The binder covers a mostly helical surface of alkylhydroperoxidase AhpD from Vitreoscilla, flanked by loops from both ends of the target chain. Nonpolar and aromatic side chains line this surface, with charged and polar groups around them.

Target sequence: MKRISLSNLKSEPYQHMIQLDAQVNQMVQDAGIDEGFHHLLRLHGSRLNGCAFCVKLHLADALKHGENTERITLSAVWRESQYFSPAEKAALALIEALTHIDQAPLLENSYAQAQALWSEEALIALEWIGIVINAWNRIGIAGQLQAKP

Starting 90-residue minibinder: MSREEREREEAIRELREILKKMKALLERLEEEGDEASEEDRELMRELYRELERRLDEDSAPKLDLQQARAMYLHARIWVFQYYDDEEDEQ

Co-folded model of the target and the binder:
Amino acid sequence: MKRISLSNLKSEPYQHMIQLDAQVNQMVQDAGIDEGFHHLLRLHGSRLNGCAFCVKLHLADALKHGENTERITLSAVWRESQYFSPAEKAALALIEALTHIDQAPLLENSYAQAQALWSEEALIALEWIGIVINAWNRIGIAGQLQAKP
Amino acid sequence: MSREEREREEAIRELREILKKMKALLERLEEEGDEASEEDRELMRELYRELERRLDEDSAPKLDLQQARAMYLHARIWVFQYYDDEEDEQ
């Protein structure tokens, strides 16, 4: 018995998920968040959730939009890296806190840091990045989307 | 020459490109019958036919930016499941 895919164009919840993601992408662009860094943030959340398909997808898009393998690799240990500005570290922390949502002190600390370093418009966009990537990770994992070698 | 009009045309161009990749992928999967399940192949055929219909010359002018981006994301999820990005480079 095989795993049923959630990636179905005829499924209304999936259609709404696609539309939501498109709106989030526009919000992120309007907030002036670098497109490569946007995909690096999605890669970060995806790695934390263990969604290999989503990691591979956002790796490709991050590289396409100006990120490099050193920053992508070091995002796994961003706290110890000099490759990220304080604002970028705050965004990475916020994505991490939204992914580990059951660890309440993480969100309080990361939100305060991000609020100090990002505009209100960008902060809202960063939170929506965290929300939608976690939803996509669940869709991909539950439906067993494969990362082809 | 609005920003939205430019972005719409770019999104449609990207959608046409990924449709080409999807066609090639479907041809490969039909020849390599054990790479994907029959249900997955049928879902991809249905998606391909819908995208092809939406991109024909009478229908494509009716797509707005959000529709084009949504169709692209859906197609990209399926294509990327089986494609190595390095195979696209020439």
């Amino acid at each position: 018995m095989k795993r049923i895919s959630l990636s179905n164009l005829k499924s209304e919840p999936y259609q709404h998920m696609i539309q939501l993601d498109a709106q989030v992408n526009q919000m992120v662009q309007d907030a002036g968040i670098d497109e490569g860094f946007h995909h690096l943030l999605r890669l970060h959340g995806s790695r934390l959730n263990g969604c290999a398909f989503c990691v591979k997808l956002h790796l490709a898009d991050a590289l396409k939009h100006g990120e490099n393998t050193e920053r992508i690799t070091l995002s796994a240990v961003w706290r110890e890296s000099q490759y990220f500005s304080p604002a970028e570290k705050a965004a990475l922390a916020l994505i991490e806190a939204l992914t580990h949502i059951d660890q309440a002190p993480l969100l309080e600390n990361s939100y305060a840091q991000a609020q100090a370093l990002w505009s209100e418009e960008a902060l809202i966009a960063l939170e929506w990045i965290g929300i939608v990537i976690n939803a996509w990770n669940r869709i991909g994992i539950a439906g067993q989307l494969q990362a082809k070698p | 020459m609005s920003r939205e009009e430019r972005e719409r045309e770019e999104a449609i161009r990207e959608l046409r490109e990924i449709l080409k990749k999807m066609k090639a992928l479907l041809e490969r999967l039909e020849e390599e019958g054990d790479e994907a399940s029959e249900e997955d192949r049928e879902l991809m055929r249905e998606l391909y036919r819908e995208l092809e219909r939406r991109l024909d010359e009478d229908s494509a002018p009716k797509l707005d930016l959000q529709q084009a981006r949504a169709m692209y994301l859906h197609a990209r999820i399926w294509v990327f499941q089986y494609y190595d990005d390095e195979e696209d480079e020439q």

Every structure and binding outcome described here comes from calculation, not experiment. All mutations are in the binder, and each variant is compared with its parent, the best design so far.

## Variant 1: Glu14Asp/Gln81Glu

Binder Glu14, in helix 1, grazes target Lys64, while Gln81, in helix 3, packs against target Phe53 and Leu145. The variant is a poorer predicted binder and has no reliable docked structure. A charge beside those nonpolar residues may be costly, although neither mutation is tested alone.

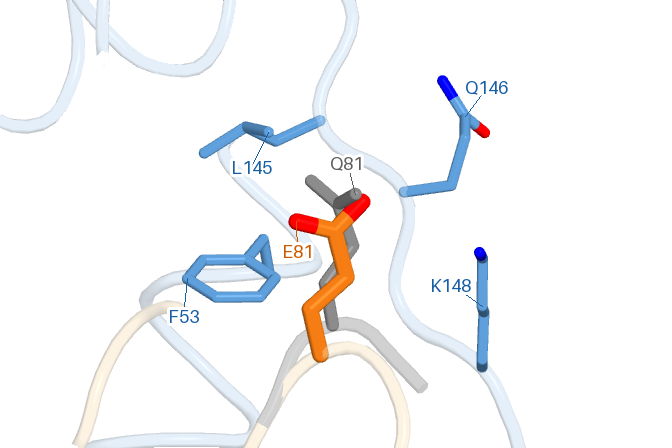
Gln81Glu near target Phe53 and Leu145, with the old side chain gray, the new one orange and target residues blue. Throughout, dashed lines are the polar contacts of just the one model drawn; some don't hold up in repeat predictions, and the text doesn't count them.

## Variant 2: Glu7Lys/Tyr82Gly

Binder Glu7, in helix 1, brushes target Gln29, and loop residue Tyr82 brushes target Lys148. Predicted binding is essentially unchanged. Lys7 finds no stable partner, and Gly82 stays marginal. The binder shifts and trades contacts elsewhere, possibly with little net effect.

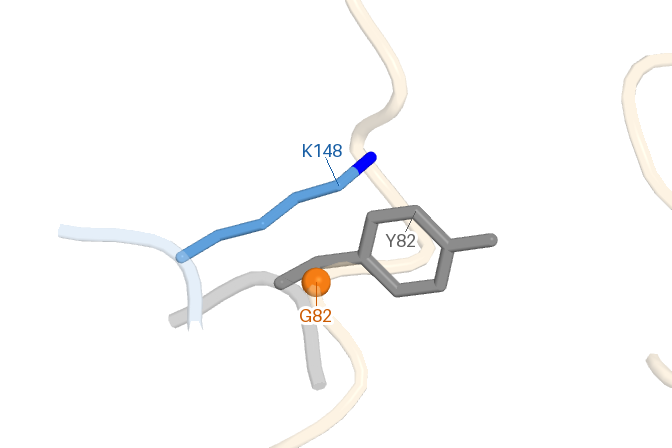
Tyr82Gly beside target Lys148.

## Variant 3: Asp40Glu/Leu43Met

In binder helix 2, Asp40 forms a salt bridge with target Lys2, and Leu43 lightly contacts target Asn8. The calculation has no clear preference. Met43 packs against Asn8, perhaps offsetting the loss of both the bridge and binder Ser37's hydrogen bond to Lys2.

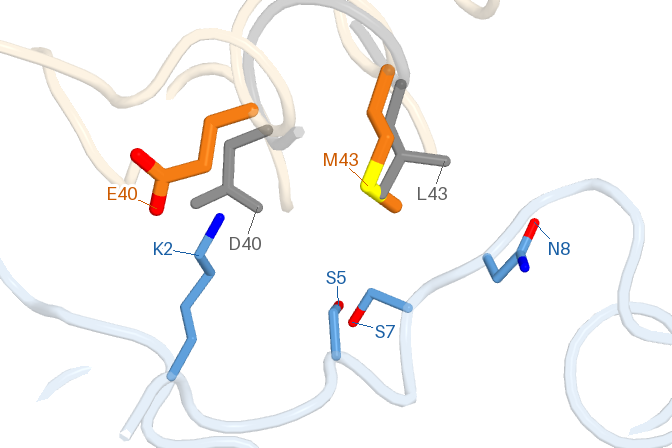
Leu43Met and Asp40Glu near target Lys2 and Asn8.

## Variant 4: Asp40Val/Ala70Asp

Binder Asp40 pairs with target Lys2, and Ala70, in helix 3, just reaches target Ile18. The calculation disfavors this pair, and its placement is uncertain. Since variant 3 tolerates losing the Lys2 bridge, a carboxylate beside nonpolar Ile18 is the likelier, though unproven, cause.

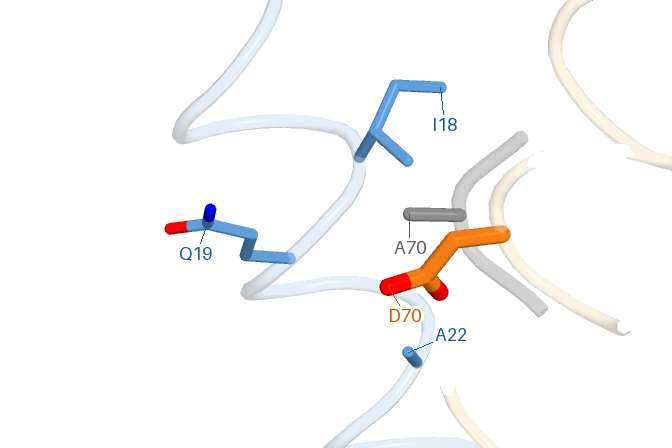
Ala70Asp near target Ile18, Gln19 and Ala22.

## Variant 5: His74Asn/Trp78Glu

In binder helix 3, His74 rests against target Leu9, Tyr14 and Ile18, and Trp78 against target Ser7. The result is a poorer predicted binder, with no dependable binding orientation. Replacing both rings with smaller polar or charged groups probably sacrifices packing, but their separate roles are unresolved.

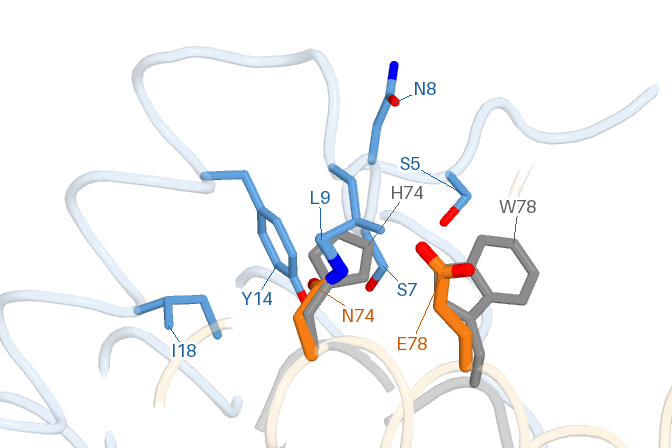
His74Asn and Trp78Glu near target Ser7, Leu9, Tyr14 and Ile18.

## Variant 6: Arg3His/Phe80Leu

Binder Arg3, in helix 1, grazes target Gln29, while Phe80, in helix 3, covers target Phe53, Lys56, Leu57 and Ala60. The variant is level with its parent in the calculation. His3 has no steady contact, and Leu80 keeps Phe53 and Leu57, suggesting that this patch accepts nonpolar bulk without a ring.

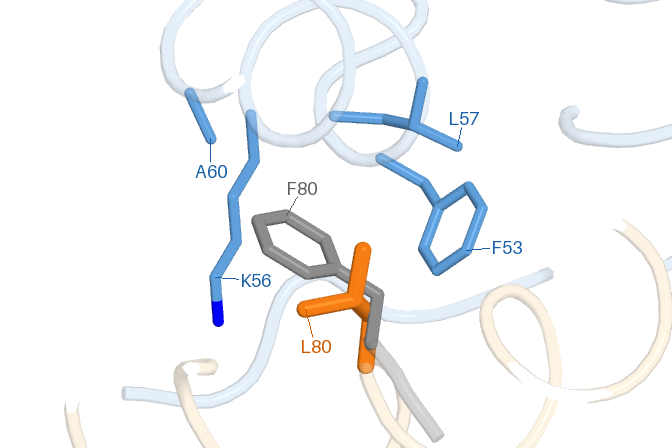
Phe80Leu near target Phe53, Lys56, Leu57 and Ala60.

## Variant 7: His74Tyr/Tyr82Asp

Binder His74 lies against target Leu9, Tyr14 and Ile18, and Tyr82 skims target Lys148. Predicted binding holds steady. Tyr74 retains the histidine's partners and adds target Gln15, while Asp82 makes no lasting contact. A larger ring apparently fits, although the binder moves and exchanges contacts along the target's N-terminal loop.

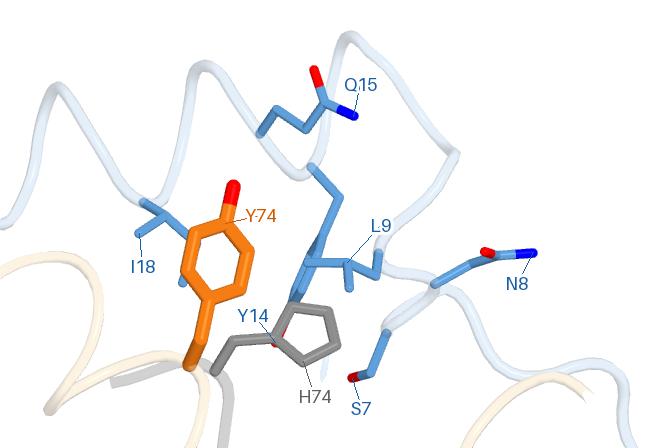
His74Tyr near target Leu9, Tyr14, Gln15 and Ile18.

## Variant 8: Leu47Ala

Binder Leu47, in helix 2, packs against target Leu9. Shortening it is neutral in the calculation. Ala47 no longer holds a target contact, and binder Ser37 and Trp78 also lose theirs, so these interactions appear dispensable here.

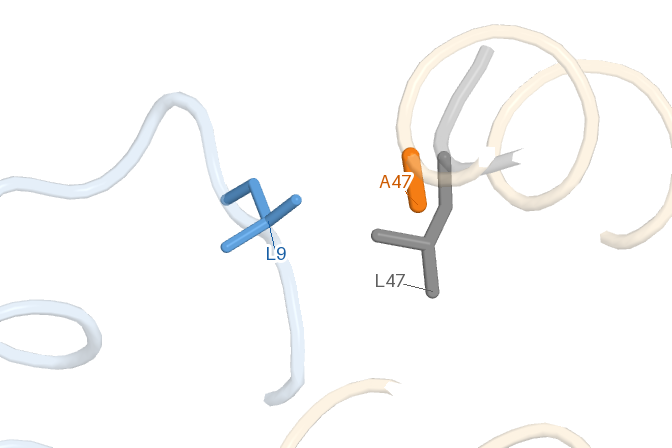
Leu47Ala beside target Leu9.

## Variant 9: Glu7Thr

Binder Glu7 makes only glancing contact with target Gln29. The variant is neither favored nor disfavored by the calculation. Its docked structure is unreliable, so contacts cannot explain the result, and the starting design remains the parent.

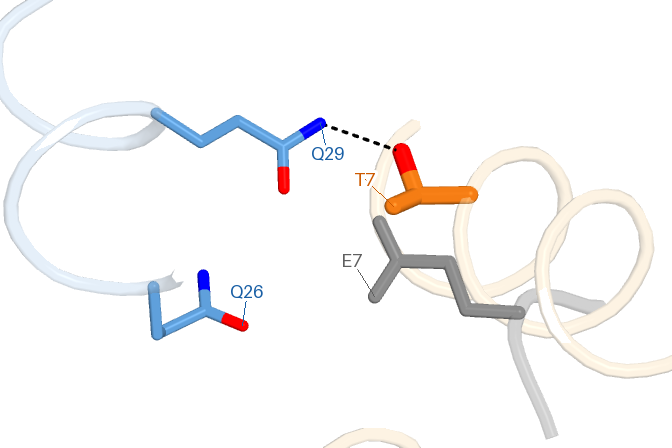
Glu7Thr near target Gln26 and Gln29.

## Variant 10: Gln66Val/Gln67Glu

In binder helix 3, Gln66 brushes target Gln23, and Gln67 has no steady partner. This variant is a better predicted binder and becomes the parent. Val66 packs against Gln23, while Glu67 grazes target Gln19. The binder shifts, bringing its Ala70 against Gln19 and its Glu52 and Asp56 into salt bridges with target Lys64, while losing contacts with target Lys2, Ser7 and Lys10. Compact valine may help seat the helix, but neither mutation can be credited alone.

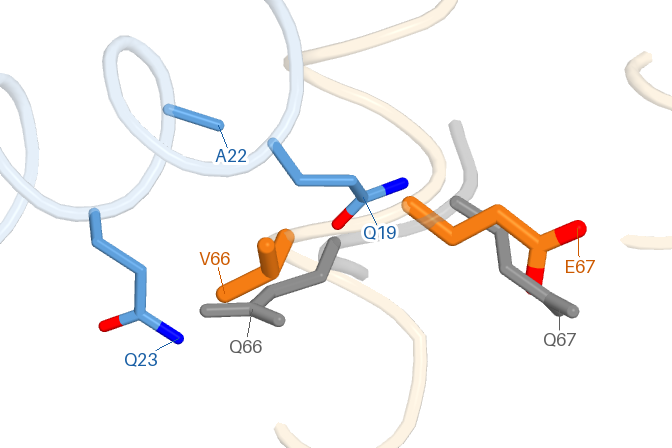
Gln66Val and Gln67Glu near target Gln19, Ala22 and Gln23.

## Variant 11: Asp84Gly

Binder Asp84, in the loop after helix 3, lightly touches target Lys56 and Pro149. The calculation favors glycine, which is carried forward. Gly84 only grazes target Lys148. Elsewhere, binder Leu73 gains packing against target Ala22, but binder Asp56 loses its salt bridge and binder Asp88 approaches the like-charged target Asp61. These mixed changes do not clearly explain the gain.

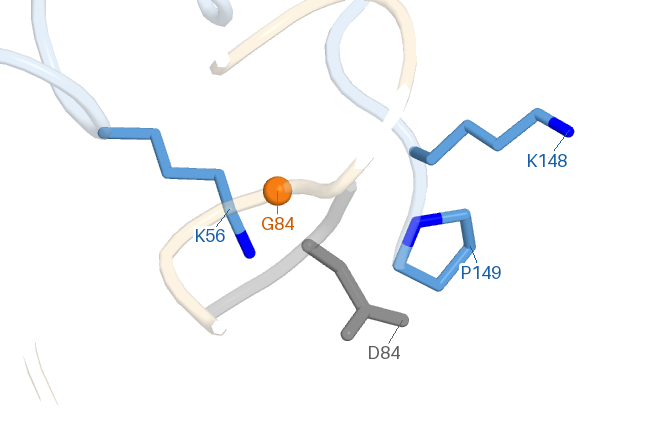
Asp84Gly near target Lys56, Lys148 and Pro149.

## Variant 12: Ala11Leu/Glu14Asp

Neither Ala11 nor Glu14, both in binder helix 1, contacts the target consistently in this parent. The pair gives a better predicted binder and is retained. Leu11 still has no partner, and Asp14 just reaches target Lys64. The binder repositions, with its Glu7 meeting target Gln29 and its Leu43 meeting target Lys10, while its Glu27, Glu30 and Glu31 release the N-terminal loop. The benefit may therefore be indirect. Glu14Asp also appears in variant 1, so it is not always a liability.

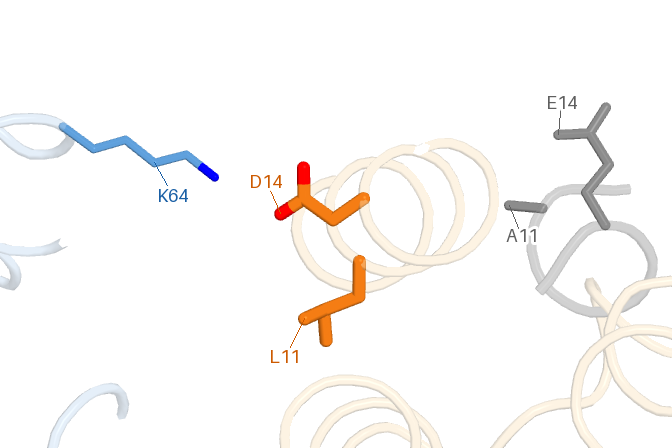
Glu14Asp and Ala11Leu with target Lys64, the old binder superimposed on the new pose.

## Variant 13: Arg69Met

Binder Arg69, in helix 3, packs against target Ala22, Asn25 and Gln26 and hydrogen-bonds to Gln26. Methionine here makes a poorer predicted binder. It keeps Ala22 and Asn25 but loses Gln26, and a new hydrogen bond from binder Arg3 to the target Gln29 backbone does not compensate. The site probably needs arginine's hydrogen-bonding tip as well as its long stem.

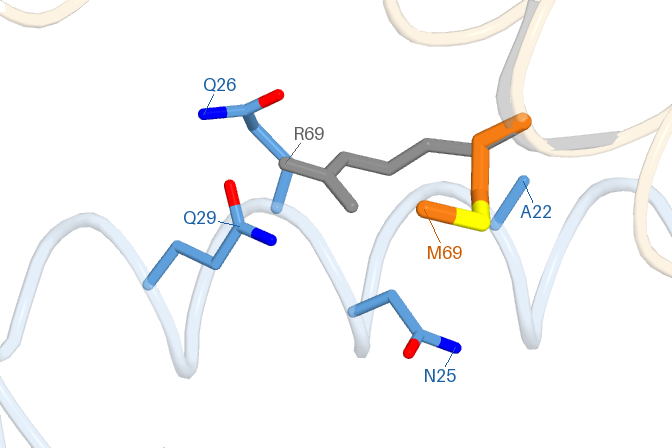
Arg69Met near target Ala22, Asn25, Gln26 and Gln29.

## Variant 14: Glu7Lys/Arg69Met

Binder Glu7 now hydrogen-bonds to target Gln29 but lies near the like-charged target Asp30, and Arg69 engages target Ala22, Asn25 and Gln26. The combination is disfavored by the calculation. Lys7 only skims target Gln26, Gln29 and Asp30, while Met69 again loses Gln26. Given variant 13, removing the arginine could account for the decline.

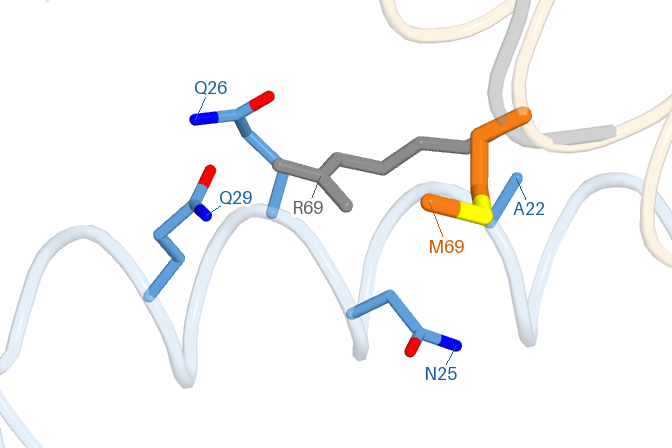
Arg69Met, from the double mutant, near target Ala22, Asn25 and Gln26.

## Variant 15: Leu43Ala

Binder Leu43 rests against target Lys10. Predicted binding changes little, and the parent is kept. Ala43 packs against target Leu9 instead, suggesting that this position tolerates a range of nonpolar sizes.

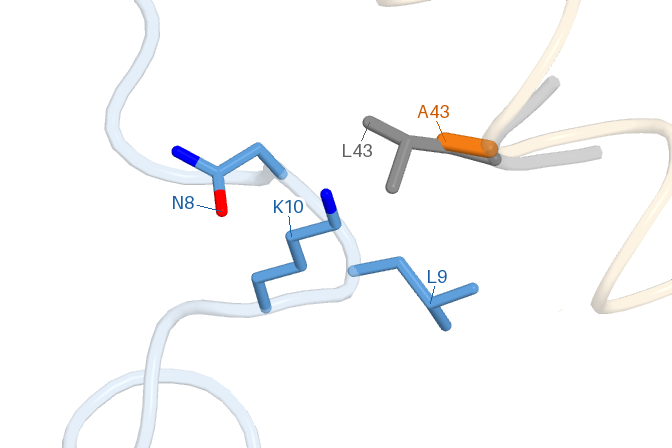
Leu43Ala near target Asn8, Leu9 and Lys10.

## Variant 16: Glu7Lys/Phe80Met

Binder Glu7 contacts target Gln29 near Asp30, and Phe80 packs against target Phe53, Lys56 and Leu57. The calculation favors this variant, making it the parent. Lys7 forms a salt bridge with target Glu35. Met80 preserves the packing and adds a backbone-to-backbone hydrogen bond with target Lys148. Binder Arg69 trades its packing against target Gln26 for a hydrogen bond to Gln29, while binder Glu10 and Leu73 reach target His65 and Trp136, respectively. Charge matching and methionine's flexibility may both help, though Lys7 brings no net gain in variants 2 and 14, where it lacks this bridge.

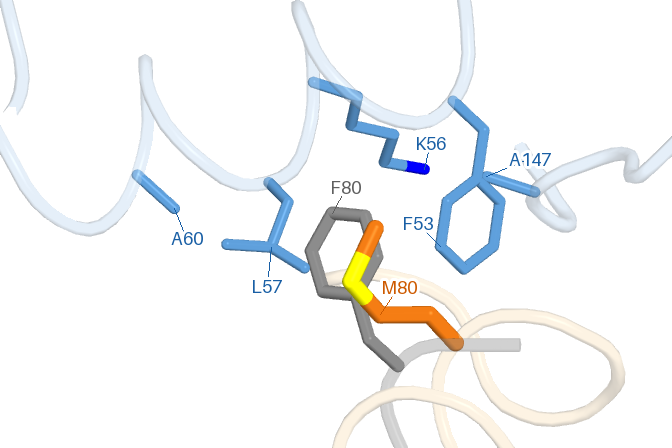
Phe80Met near target Phe53, Lys56 and Leu57.

## Variant 17: Asp40Glu/Gly84Asp

Binder Asp40 now only brushes target Asn8, and Gly84 skims target Lys56, Lys148 and Pro149. The variant is a better predicted binder and is carried forward. Glu40 bridges to target Lys2 and both hydrogen-bonds to and packs against Asn8. Asp84 grazes Pro149, while binder Tyr83 settles against Lys148 and Pro149. Glutamate's extra reach plausibly helps, but it makes no such contacts in variant 3, and the restored Asp84 reverses variant 11. Both positions seem to depend on the surrounding design.

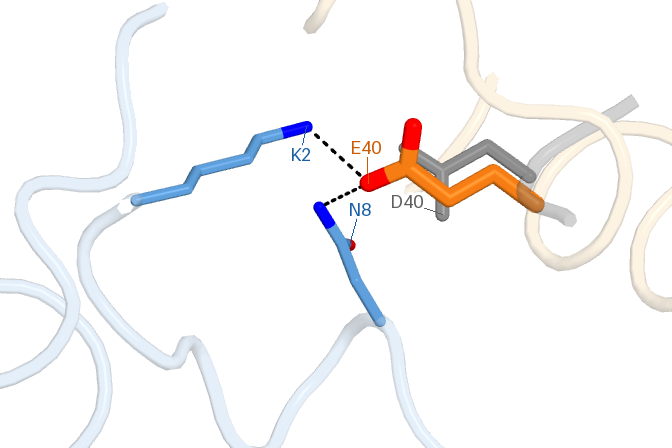
Asp40Glu near target Lys2 and Asn8.

## What the predictions favor

Variant 17 is the best design overall, a far better predicted binder than the starting design, with a confidently modelled interface. It carries Glu7Lys/Ala11Leu/Glu14Asp/Asp40Glu/Gln66Val/Gln67Glu/Phe80Met.

Final sequence: MSREERKREELIRDLREILKKMKALLERLEEEGDEASEEERELMRELYRELERRLDEDSAPKLDLVEARAMYLHARIWVMQYYDDEEDEQ

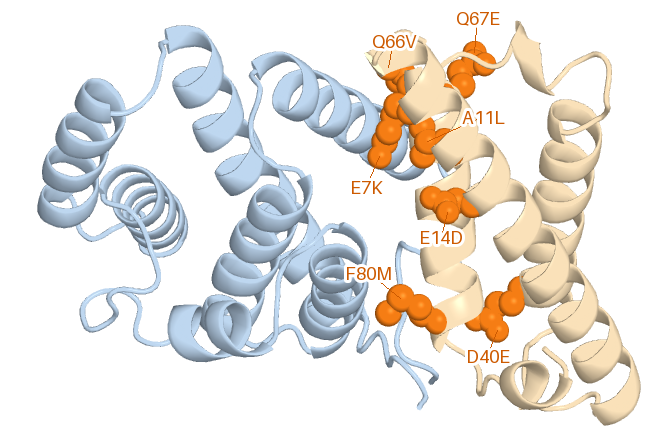
The final complex, with the target pale blue, the binder pale orange and side chains that differ from the start as orange spheres.

Binder helix 3 carries the interface. The predictions favor nonpolar side chains at binder positions 73, 77 and 80, facing target Ile18, Phe53, Leu57 and Trp136, and are compatible with compact valine at 66 and a histidine or tyrosine ring at 74. Binder Arg69 has the most direct support, apparently because it both packs and hydrogen-bonds to target glutamines. Binder Arg76 pairs with target Asp61, and neutral Gln81 packs against target Phe53 and Leu145 while hydrogen-bonding to Asn8.

At the rim, the favored design matches charges: binder Lys7 with target Glu35, and binder Asp14, Glu40 and Glu46 with target Lys64, Lys2 and Lys10, respectively. These pairings depend on how the binder sits, whereas binder positions 43, 47 and 82 tolerate smaller residues in the parents tested.

The predictions argue against trading Arg69 for a purely nonpolar side chain. More tentatively, because the evidence comes from paired mutations, they argue against acidic residues at binder positions 70, 78 and 81 and against removing the rings at 74 and 78 together.